A methionine on one helix of the target, a DUF1829 domain-containing protein, lay in the middle of the binding site, beside a leucine and among scattered acidic side chains. All structures and binding effects described here came from predictions of the complex, and none was measured.

Target sequence: MKLKPNDFVDSYINWLKSKIILKEIKGFYEITTPFLDRHNDHLQIYAKQVGEKIILTDDGYVISDLLMSGCDISSPRRQNVLHTILNSLGVRLEGDAMIVDASVDNFPQKKHLLLQAMISVNDMFMMSQTRVASLFLEDVEHFLDFNDVRYTPSVQFNGKSGFAHSFDFVIPSSKKMPERLIKAINNPSREKAQTLLFSWNDIQEVRKRKTAMFVFVNDMDKSIRSDILGAFSEYGITTIAWTKREQFLDRLIA

Starting binder sequence: GRREIVRRLEEIMRIFVELMKITRPLMKKVPYGSDAGIILRGTFNFFKGSYRATDALKKWVEKNL

Folding the sequences together gives this model.
């Protein structure tokens, strides 16, 4: 039996109806949706009707979740990203709360826009690997600047292989410490670790001065894998866990 | 000194995040507009506000001391 086009729509709409849970308490509507956040919890939206106007909000859920996950969005750059997303969807902030004004006639579209904003903000700060890596590099840079560490950013050296290798920061040598090459890796994989190990070995053979290798790793959400730590240690790479970065500060300042 | 003050403030901030993490599942177990919901949201918001106040103090210390 062949499905008709309306069977696809009806099946989906019937599924949505069966998964949306609405509760009303003291003039507020709590709407549980079938959409999941990154914790596998159902996304909830809250509504209040005032006259002919319906006010929809996440009550600050997304921004609070980012904060609880170690994603500080208070910086001007991160605020600009946030407001760019929200403005493109017609969503405003009151404090941490995402808010959309709706009418009875446009309620479905406005509810959908609010859900899209909630998902888009979370994806931008938590799920995009390129964005998350860029944010971690900015955190490391701020830490070095704030503590008056002298460095040259974005340095490239050719290795013995003829390949060019990029390092995020280089700290010049002093009487107390050698030149220090620094890489920031938000979430090291086996492949990223192997690439860094090759870069370090390839550079060591051609640099004519004493050089040390440090890697910042973001351990705010997850512990660093022990096999990666072991590999770095075996090749003489010092791992700086982000949560313990202060313990290494004297070696960075010197 | 300055670095020790900053380290202690960051530890306090982590404690407030843990308190938020304890409170949020409890908020989901009660209806949003209920008396229990109001108390739990108030408690959660107090921890969040305390986190932000501590962060503001930390940033002031980092810049000025």
């Amino acid at each position: 039996m062949k499905l008709k086009p309306n069977d696809f729509v009806d099946s989906y709409i019937n599924w949505l109806k069966s998964k949306i849970i609405l509760k009303e308490i003291k003039g507020f509507y709590e709407i549980t949706t079938p959409f999941l956040d990154r914790h596998n919890d159902h996304l909830q939206i809250y509504a209040k009707q005032v006259g002919e106007k319906i006010i929809l909000t996440d009550d600050g859920y997304v921004i609070s979740d980012l904060l609880m996950s170690g994603c500080d969005i208070s910086s001007p750059r991160r605020q600009n990203v946030l407001h760019t997303i929200l403005n493109s969807l017609g969503v405003r902030l009151e404090g941490d709360a995402m808010i959309v004004d709706a009418s009875v006639d446009n309620f479905p579209q406005k509810k959908h826009l609010l859900l899209q904003a909630m998902i888009s903000v979370n994806d931008m700060f938590m799920m995009s690997q390129t964005r998350v890596a860029s944010l971690f590099l900015e955190d490391v840079e701020h830490f070095l600047d704030f503590n008056d560490v002298r460095y040259t950013p974005s340095v490239q050296f050719n290795g013995k292989s003829g390949f060019a290798h990029s390092f995020d920061f280089v700290i010049p040598s002093s009487k107390k410490m050698p030149e220090r090459l620094i890489k920031a890796i938000n979430n090291p994989s086996r492949e990223k670790a192997q690439t860094l190990l090759f870069s370090w070995n390839d550079i060591q053979e051609v640099r004519k001065r004493k050089t040390a290798m440090f890697v910042f790793v973001n351990d705010m959400d997850k512990s660093i894998r022990s096999d990666i730590l072991g590999a770095f240690s075996e090749y003489g790479i010092t791992t700086i866990a982000w949560t313990k970065r202060e313990q290494f500060l004297d070696r960075l300042i010197a | 000194g300055r670095r020790e003050i900053v380290r202690r403030l960051e530890e306090i901030m982590r404690i407030f995040v843990e308190l938020m993490k304890i409170t949020r599942p409890l908020m989901k177990k009660v209806p949003y507009g209920s008396d229990a919901g109001i108390i739990l949201r108030g408690t959660f918001n107090f921890f969040k506000g305390s986190y932000r106040a501590t962060d503001a103090l930390k940033k002031w210390v980092e810049k000025n001391l």

The minibinder had 65 residues, forming two helices joined by a loop. Both helices lay across that methionine and leucine, target M68 and L67. The loop reached the target's strands near F28, and the binder's two ends met target F146.

The first trial made the mutations P25R/G33N in the starting binder. P25, in helix 1, had no lasting contact, and G33, in the loop, only grazed target I25 and K26. The predicted grip tightened, and the variant became the current lead. N33 hydrogen-bonded to the backbone of target I25 and rested against I25 and F28, while R25 found no partner. The asparagine was the likelier contributor, since it could reach a strand that glycine hardly met, but neither mutation was tested alone.

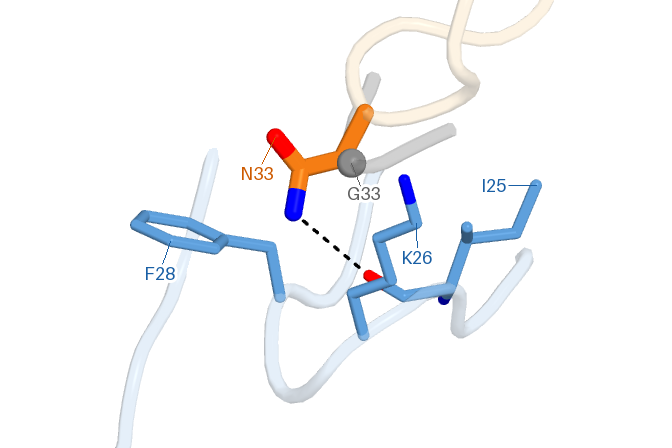
G33N is shown with target I25, K26 and F28, with the old residue in gray, the new in orange and the target's in blue. In every panel, a dashed line is a polar contact in that particular model; a bond that most other predictions lack is treated as absent in the text.

Trial 2 introduced R14K in helix 1, where the arginine sat near the like charge of target R245. Against the current lead, the variant was predicted to bind about equally well, and it was not kept. K14 made no stable contact. The swap preserved the positive charge, so it probably changed little that the target could sense.

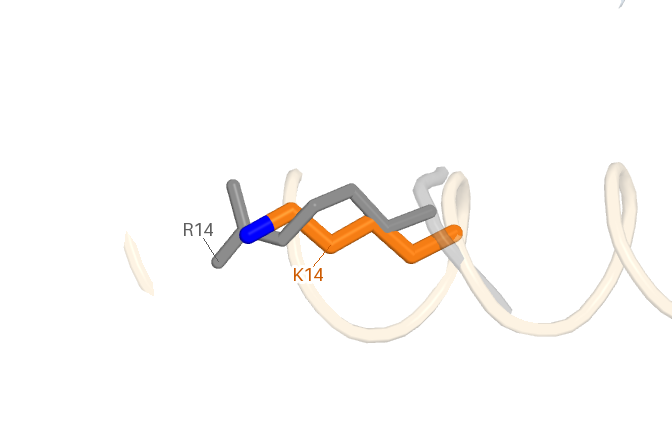
R14K is shown, with no target residue near enough to draw.

Trial 3 paired R3I/F44T. R3 had brushed target F146, N147, L249 and I253, while F44, in helix 2, lay against target S64 and M68. The computed verdict was strongly detrimental, and the pair was dropped. No reliable binding pose emerged. A small, polar threonine plausibly failed to cover the methionine as the ring had, although the trial did not separate the two mutations.

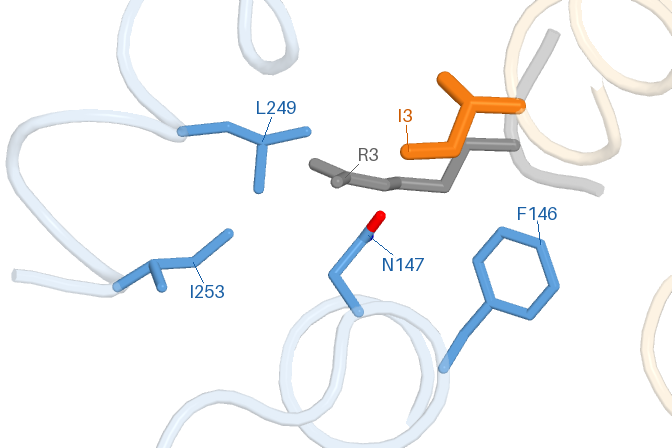
R3I is shown with target F146, N147, L249 and I253.

In trial 4, V6I/K28R replaced a valine touching target F146 and a lysine that lay against target D41 and Y61, salt-bridging the first and hydrogen-bonding the second. Under these mutations, modelled binding was essentially unaffected, and the current lead stood. I6 just reached target E246, and R28 retained only the packing on D41. Gains elsewhere, including a salt bridge from binder R24 to target D65, may have offset the losses.

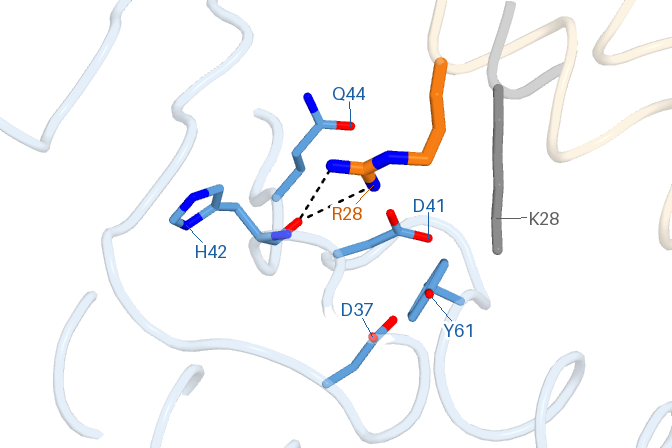
K28R is shown with target D37, D41, H42, Q44 and Y61.

Trial 5 tried R24E/D35F/R52H. R24 had leaned on target Y61, while D35 and R52 formed salt bridges with target K26 and D96, respectively. Predicted binding dropped steeply, and the variant was discarded. It could not be placed on the target with confidence. Giving up charge pairs while bringing a glutamate near target D65 probably spoiled the electrostatic match.

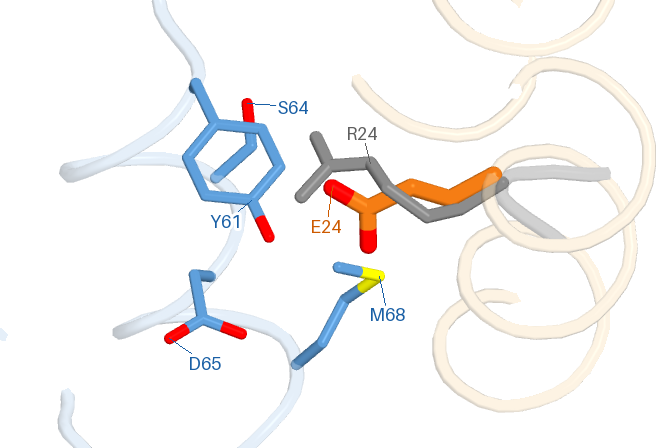
R24E is laid onto the earlier design's pose, beside target Y61, S64, D65 and M68.

Trial 6 altered the binder by R3E/Y51Q/R52M. R3 had skimmed the patch around target F146, Y51 covered target L67, and R52 paired with target D96. The computed grip loosened greatly, so the current lead stayed. With no dependable pose, the cause could only be inferred: helix 2 had lost an aromatic cover for the leucine along with the neighbouring positive charge, and the reversal at position 3 may have added to the cost.

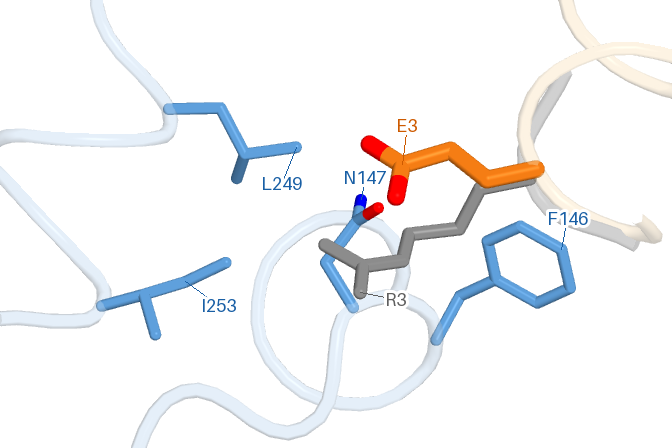
R3E is laid onto the earlier design's pose, beside target F146, N147, L249 and I253.

Trial 7 combined R2I/R24E/P31N, at residues that had rested on target F146, Y61 and I25, respectively. The result was predicted to be a far poorer binder than the current lead and was set aside. Its placement was too uncertain to read contacts from. Separate parts of the interface had been disturbed at once, and removing the proline may also have made the loop more flexible.

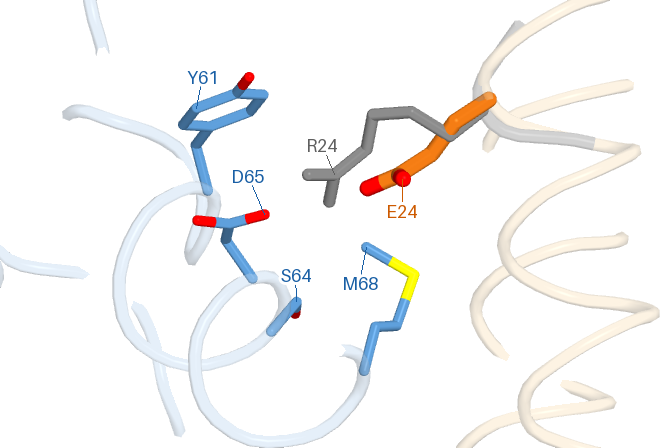
R24E is overlaid on the earlier design's pose, with target Y61, S64, D65 and M68.

Trial 8 made R3I/S34T/I38D at lightly engaged positions: R3 near target F146, S34 near target I25 and K26, and I38 near K26. The modelled verdict was detrimental, and none of the mutations was kept. I3 settled against target F146, T34 grazed K26, and D38 had no regular partner. Binder P31 lost its packing on target I25, and binder K28 and Y32 lost hydrogen bonds to target Y61 and E30, suggesting a shifted loop. That R3I still allowed a pose here made F44T the stronger suspect in trial 3.

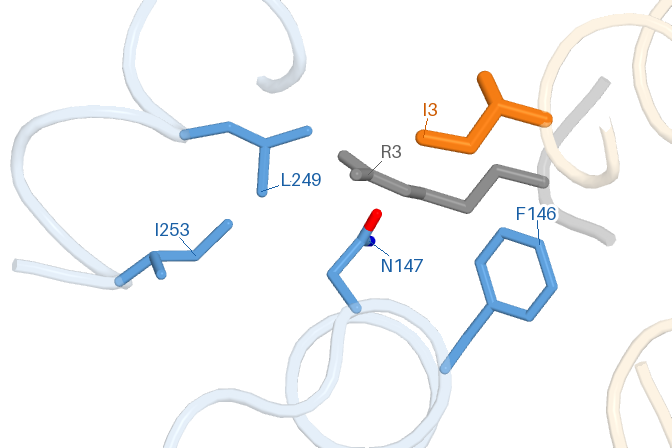
R3I is shown beside target F146, N147, L249 and I253.

Trial 9 placed Y32W in the loop. The tyrosine had nestled against target F28, E30, Y46 and D59, with a backbone hydrogen bond to E30 and a hydrogen bond to D59. Under Y32W, predicted binding was better, and this became the current lead. W32 kept the same partners and bonds, so the contacts alone did not explain the gain. The larger indole may have filled the site more fully while still offering a hydrogen-bond donor.

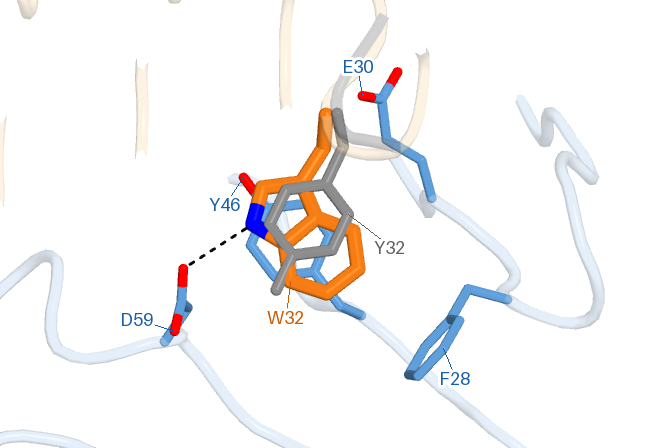
Y32W is shown with target F28, E30, Y46 and D59.

Trial 10 tried T43I, at a helix 2 position with no persistent target contact. Binding held about steady in the prediction, and the threonine was retained. I43 likewise stayed clear of the target, so its added hydrophobic surface presumably had nothing there to cover. A salt bridge from binder K59 to target D72 disappeared at no evident cost.

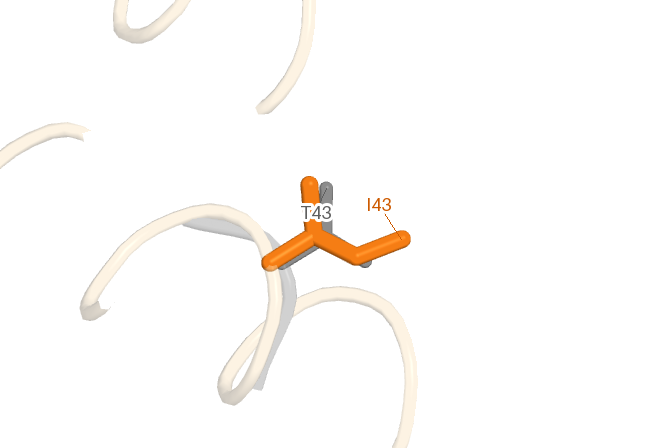
T43I is shown, with no target residue within drawing range.

Trial 11 introduced V17Y in helix 1, where the valine sat against target M68. The predicted grip loosened, and the mutation was dropped. Y17 still touched M68 and even hydrogen-bonded to its backbone, but binder R2, R3 and R7 lost contacts with target F146, N147 and E246, respectively. The ring may have been too bulky for this spot, costing more in fit than the new bond returned.

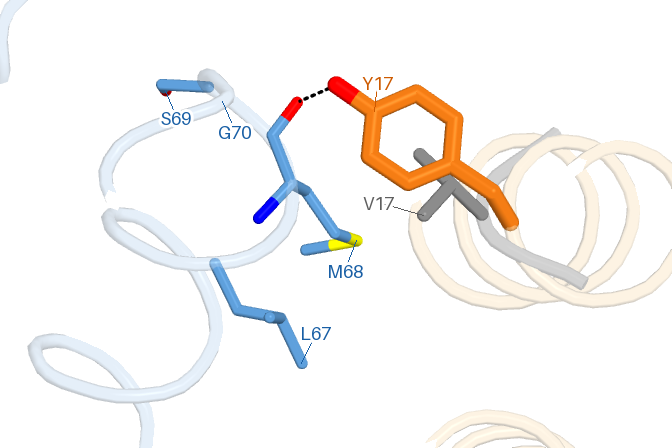
V17Y is shown with target L67, M68, S69 and G70.

Trial 12 combined R8I/V17I/E62Y. R8 had no regular partner, V17 touched target M68, and E62, near the end of helix 2, lay on target F146. The variant was predicted to be a better binder and took over as the current lead. I8 remained out of contact, while I17 spanned target L67 and M68. Y62 packed against target F146 and N147 and hydrogen-bonded to the backbone of F146, N147 and D148. Either the modestly larger aliphatic group or the tyrosine's ring and hydroxyl could have supplied the gain. The same R2, R3 and R7 contacts vanished as in trial 11, so their loss alone was unlikely to explain that setback.

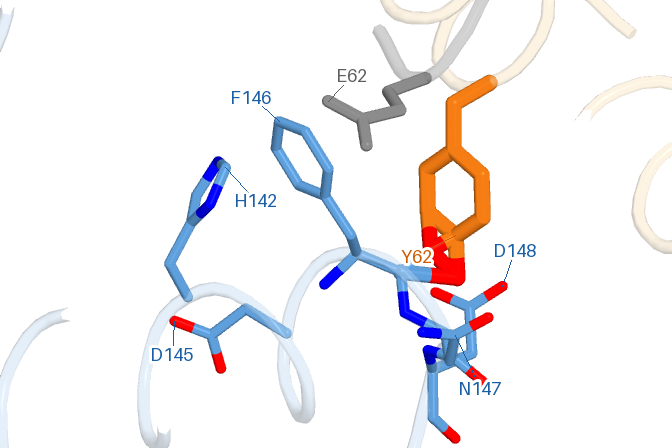
E62Y is shown with target H142, D145, F146, N147 and D148.

Trial 13 tested R24E by itself, removing the arginine that leaned on target Y61. The computed verdict was detrimental, and R24 stayed. E24 scarcely reached target Y61 and M68, and binder K28 lost both its packing and its hydrogen bond with Y61. A shorter, negative side chain probably suited neither the aromatic ring nor nearby target D65. R24E had therefore likely contributed in trials 5 and 7, although those larger drops involved other mutations and an earlier lead.

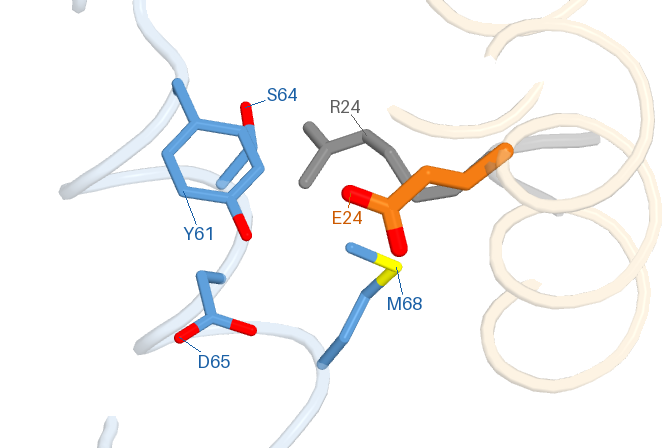
R24E is shown with target Y61, S64, D65 and M68.

In trial 14, W32Y/Y62M changed the tryptophan lying on target F28, E30, Y46 and D59 and the tyrosine bonded to the target backbone from F146 to D148. Under this pair, modelled binding was worse, and the current lead held. Y32 reproduced the tryptophan's contacts, while M62 touched only F146 and made no hydrogen bonds. Binder N33 gained a bond to the backbone of target K26, evidently too little to compensate. Since the reversion undid the gain of trial 9, the methionine's own share remained uncertain.

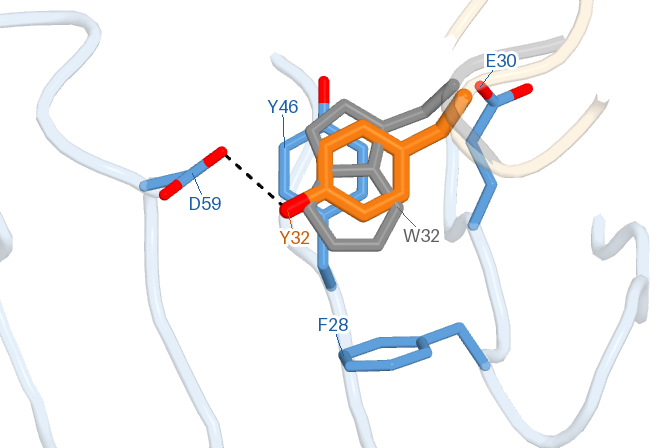
W32Y is shown with target F28, E30, Y46 and D59.

Trial 15 tried K48F/R52Y/K59W along helix 2. K48 and R52 had both salt-bridged target D96, with K48 also hydrogen-bonding target S64 and touching L67, while K59 grazed target S74 and F146. Predicted binding fell, and the variant was not kept. Every ring found target partners: F48 met S64, L67 and D96, Y52 met L67 and hydrogen-bonded D72, and W59 met F146. The added packing apparently could not make up for leaving target D96 without its positive partners.

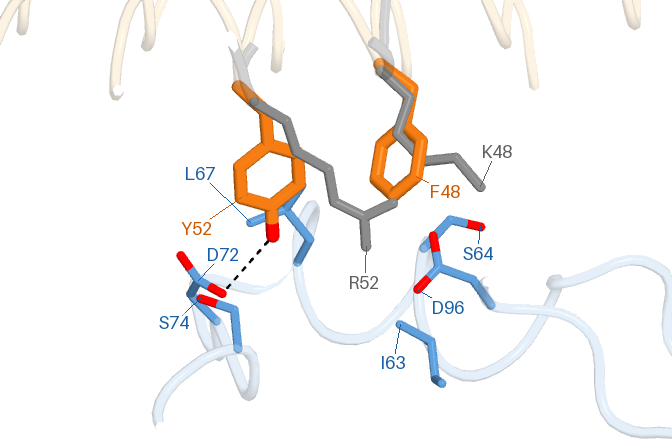
K48F and R52Y are shown with target I63, S64, L67, D72, S74 and D96.

Trial 16 altered the binder by F44D/Y51N/R52E, replacing the rings over target S64, M68 and L67 and an arginine paired with target D96. The computed grip loosened severely, and the variant was rejected. No trustworthy pose remained. The mutations probably uncovered the hydrophobic centre while turning negative charges toward an acidic surface, though their separate effects were unknown.

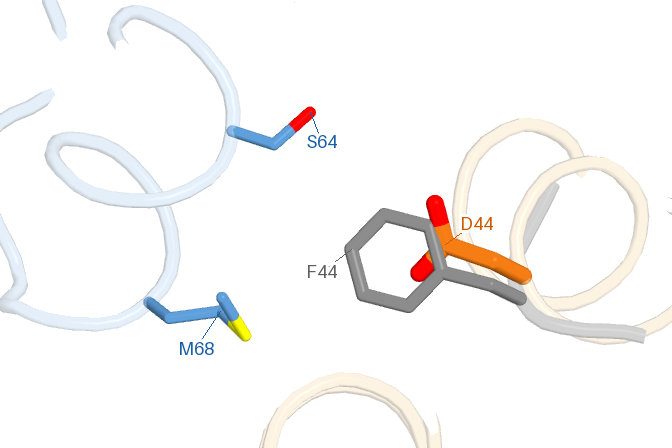
F44D is laid onto the earlier design's pose, beside target S64 and M68.

The best design overall was the one from trial 12, carrying R8I/V17I/P25R/Y32W/G33N/E62Y. It was predicted to bind far better than the starting design, with a confidently modelled interface.

Final binder sequence: GRREIVRILEEIMRIFIELMKITRRLMKKVPWNSDAGIILRGTFNFFKGSYRATDALKKWVYKNL

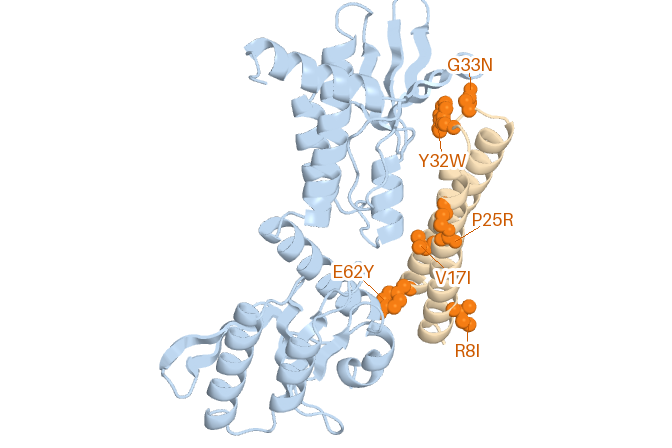
The final complex is shown with the target in pale blue, the binder in pale orange and the side chains that differ from the start as orange spheres.

The predictions favored a hydrophobic centre with an aromatic anchor on either side. Binder I17, M20, F44 and Y51 covered target L67 and M68, and position 17 appeared to suit a compact aliphatic side chain. In the loop, tryptophan at 32 was the only gain shown by a lone mutation, with P31 and the hydrogen-bonding N33 beside it on target I25. At the other end, Y62 offered a ring and backbone bonding around target F146, although its benefit, like those of I17 and N33, was seen only in combination.

Around the centre, the favored designs kept long, positive side chains: R24 and K28 by target Y61 and D41, and K48 and R52 by target D96. Binder D35 supplied the opposite charge for target K26, and the swaps tried at positions 14 and 43 made little difference. The predictions argued against glutamate at 24 and tyrosine at 17, and against combinations that disturbed the loop, replaced the rings at 44 and 51 with smaller polar groups, or traded the salt bridges to target D96 for aromatic bulk.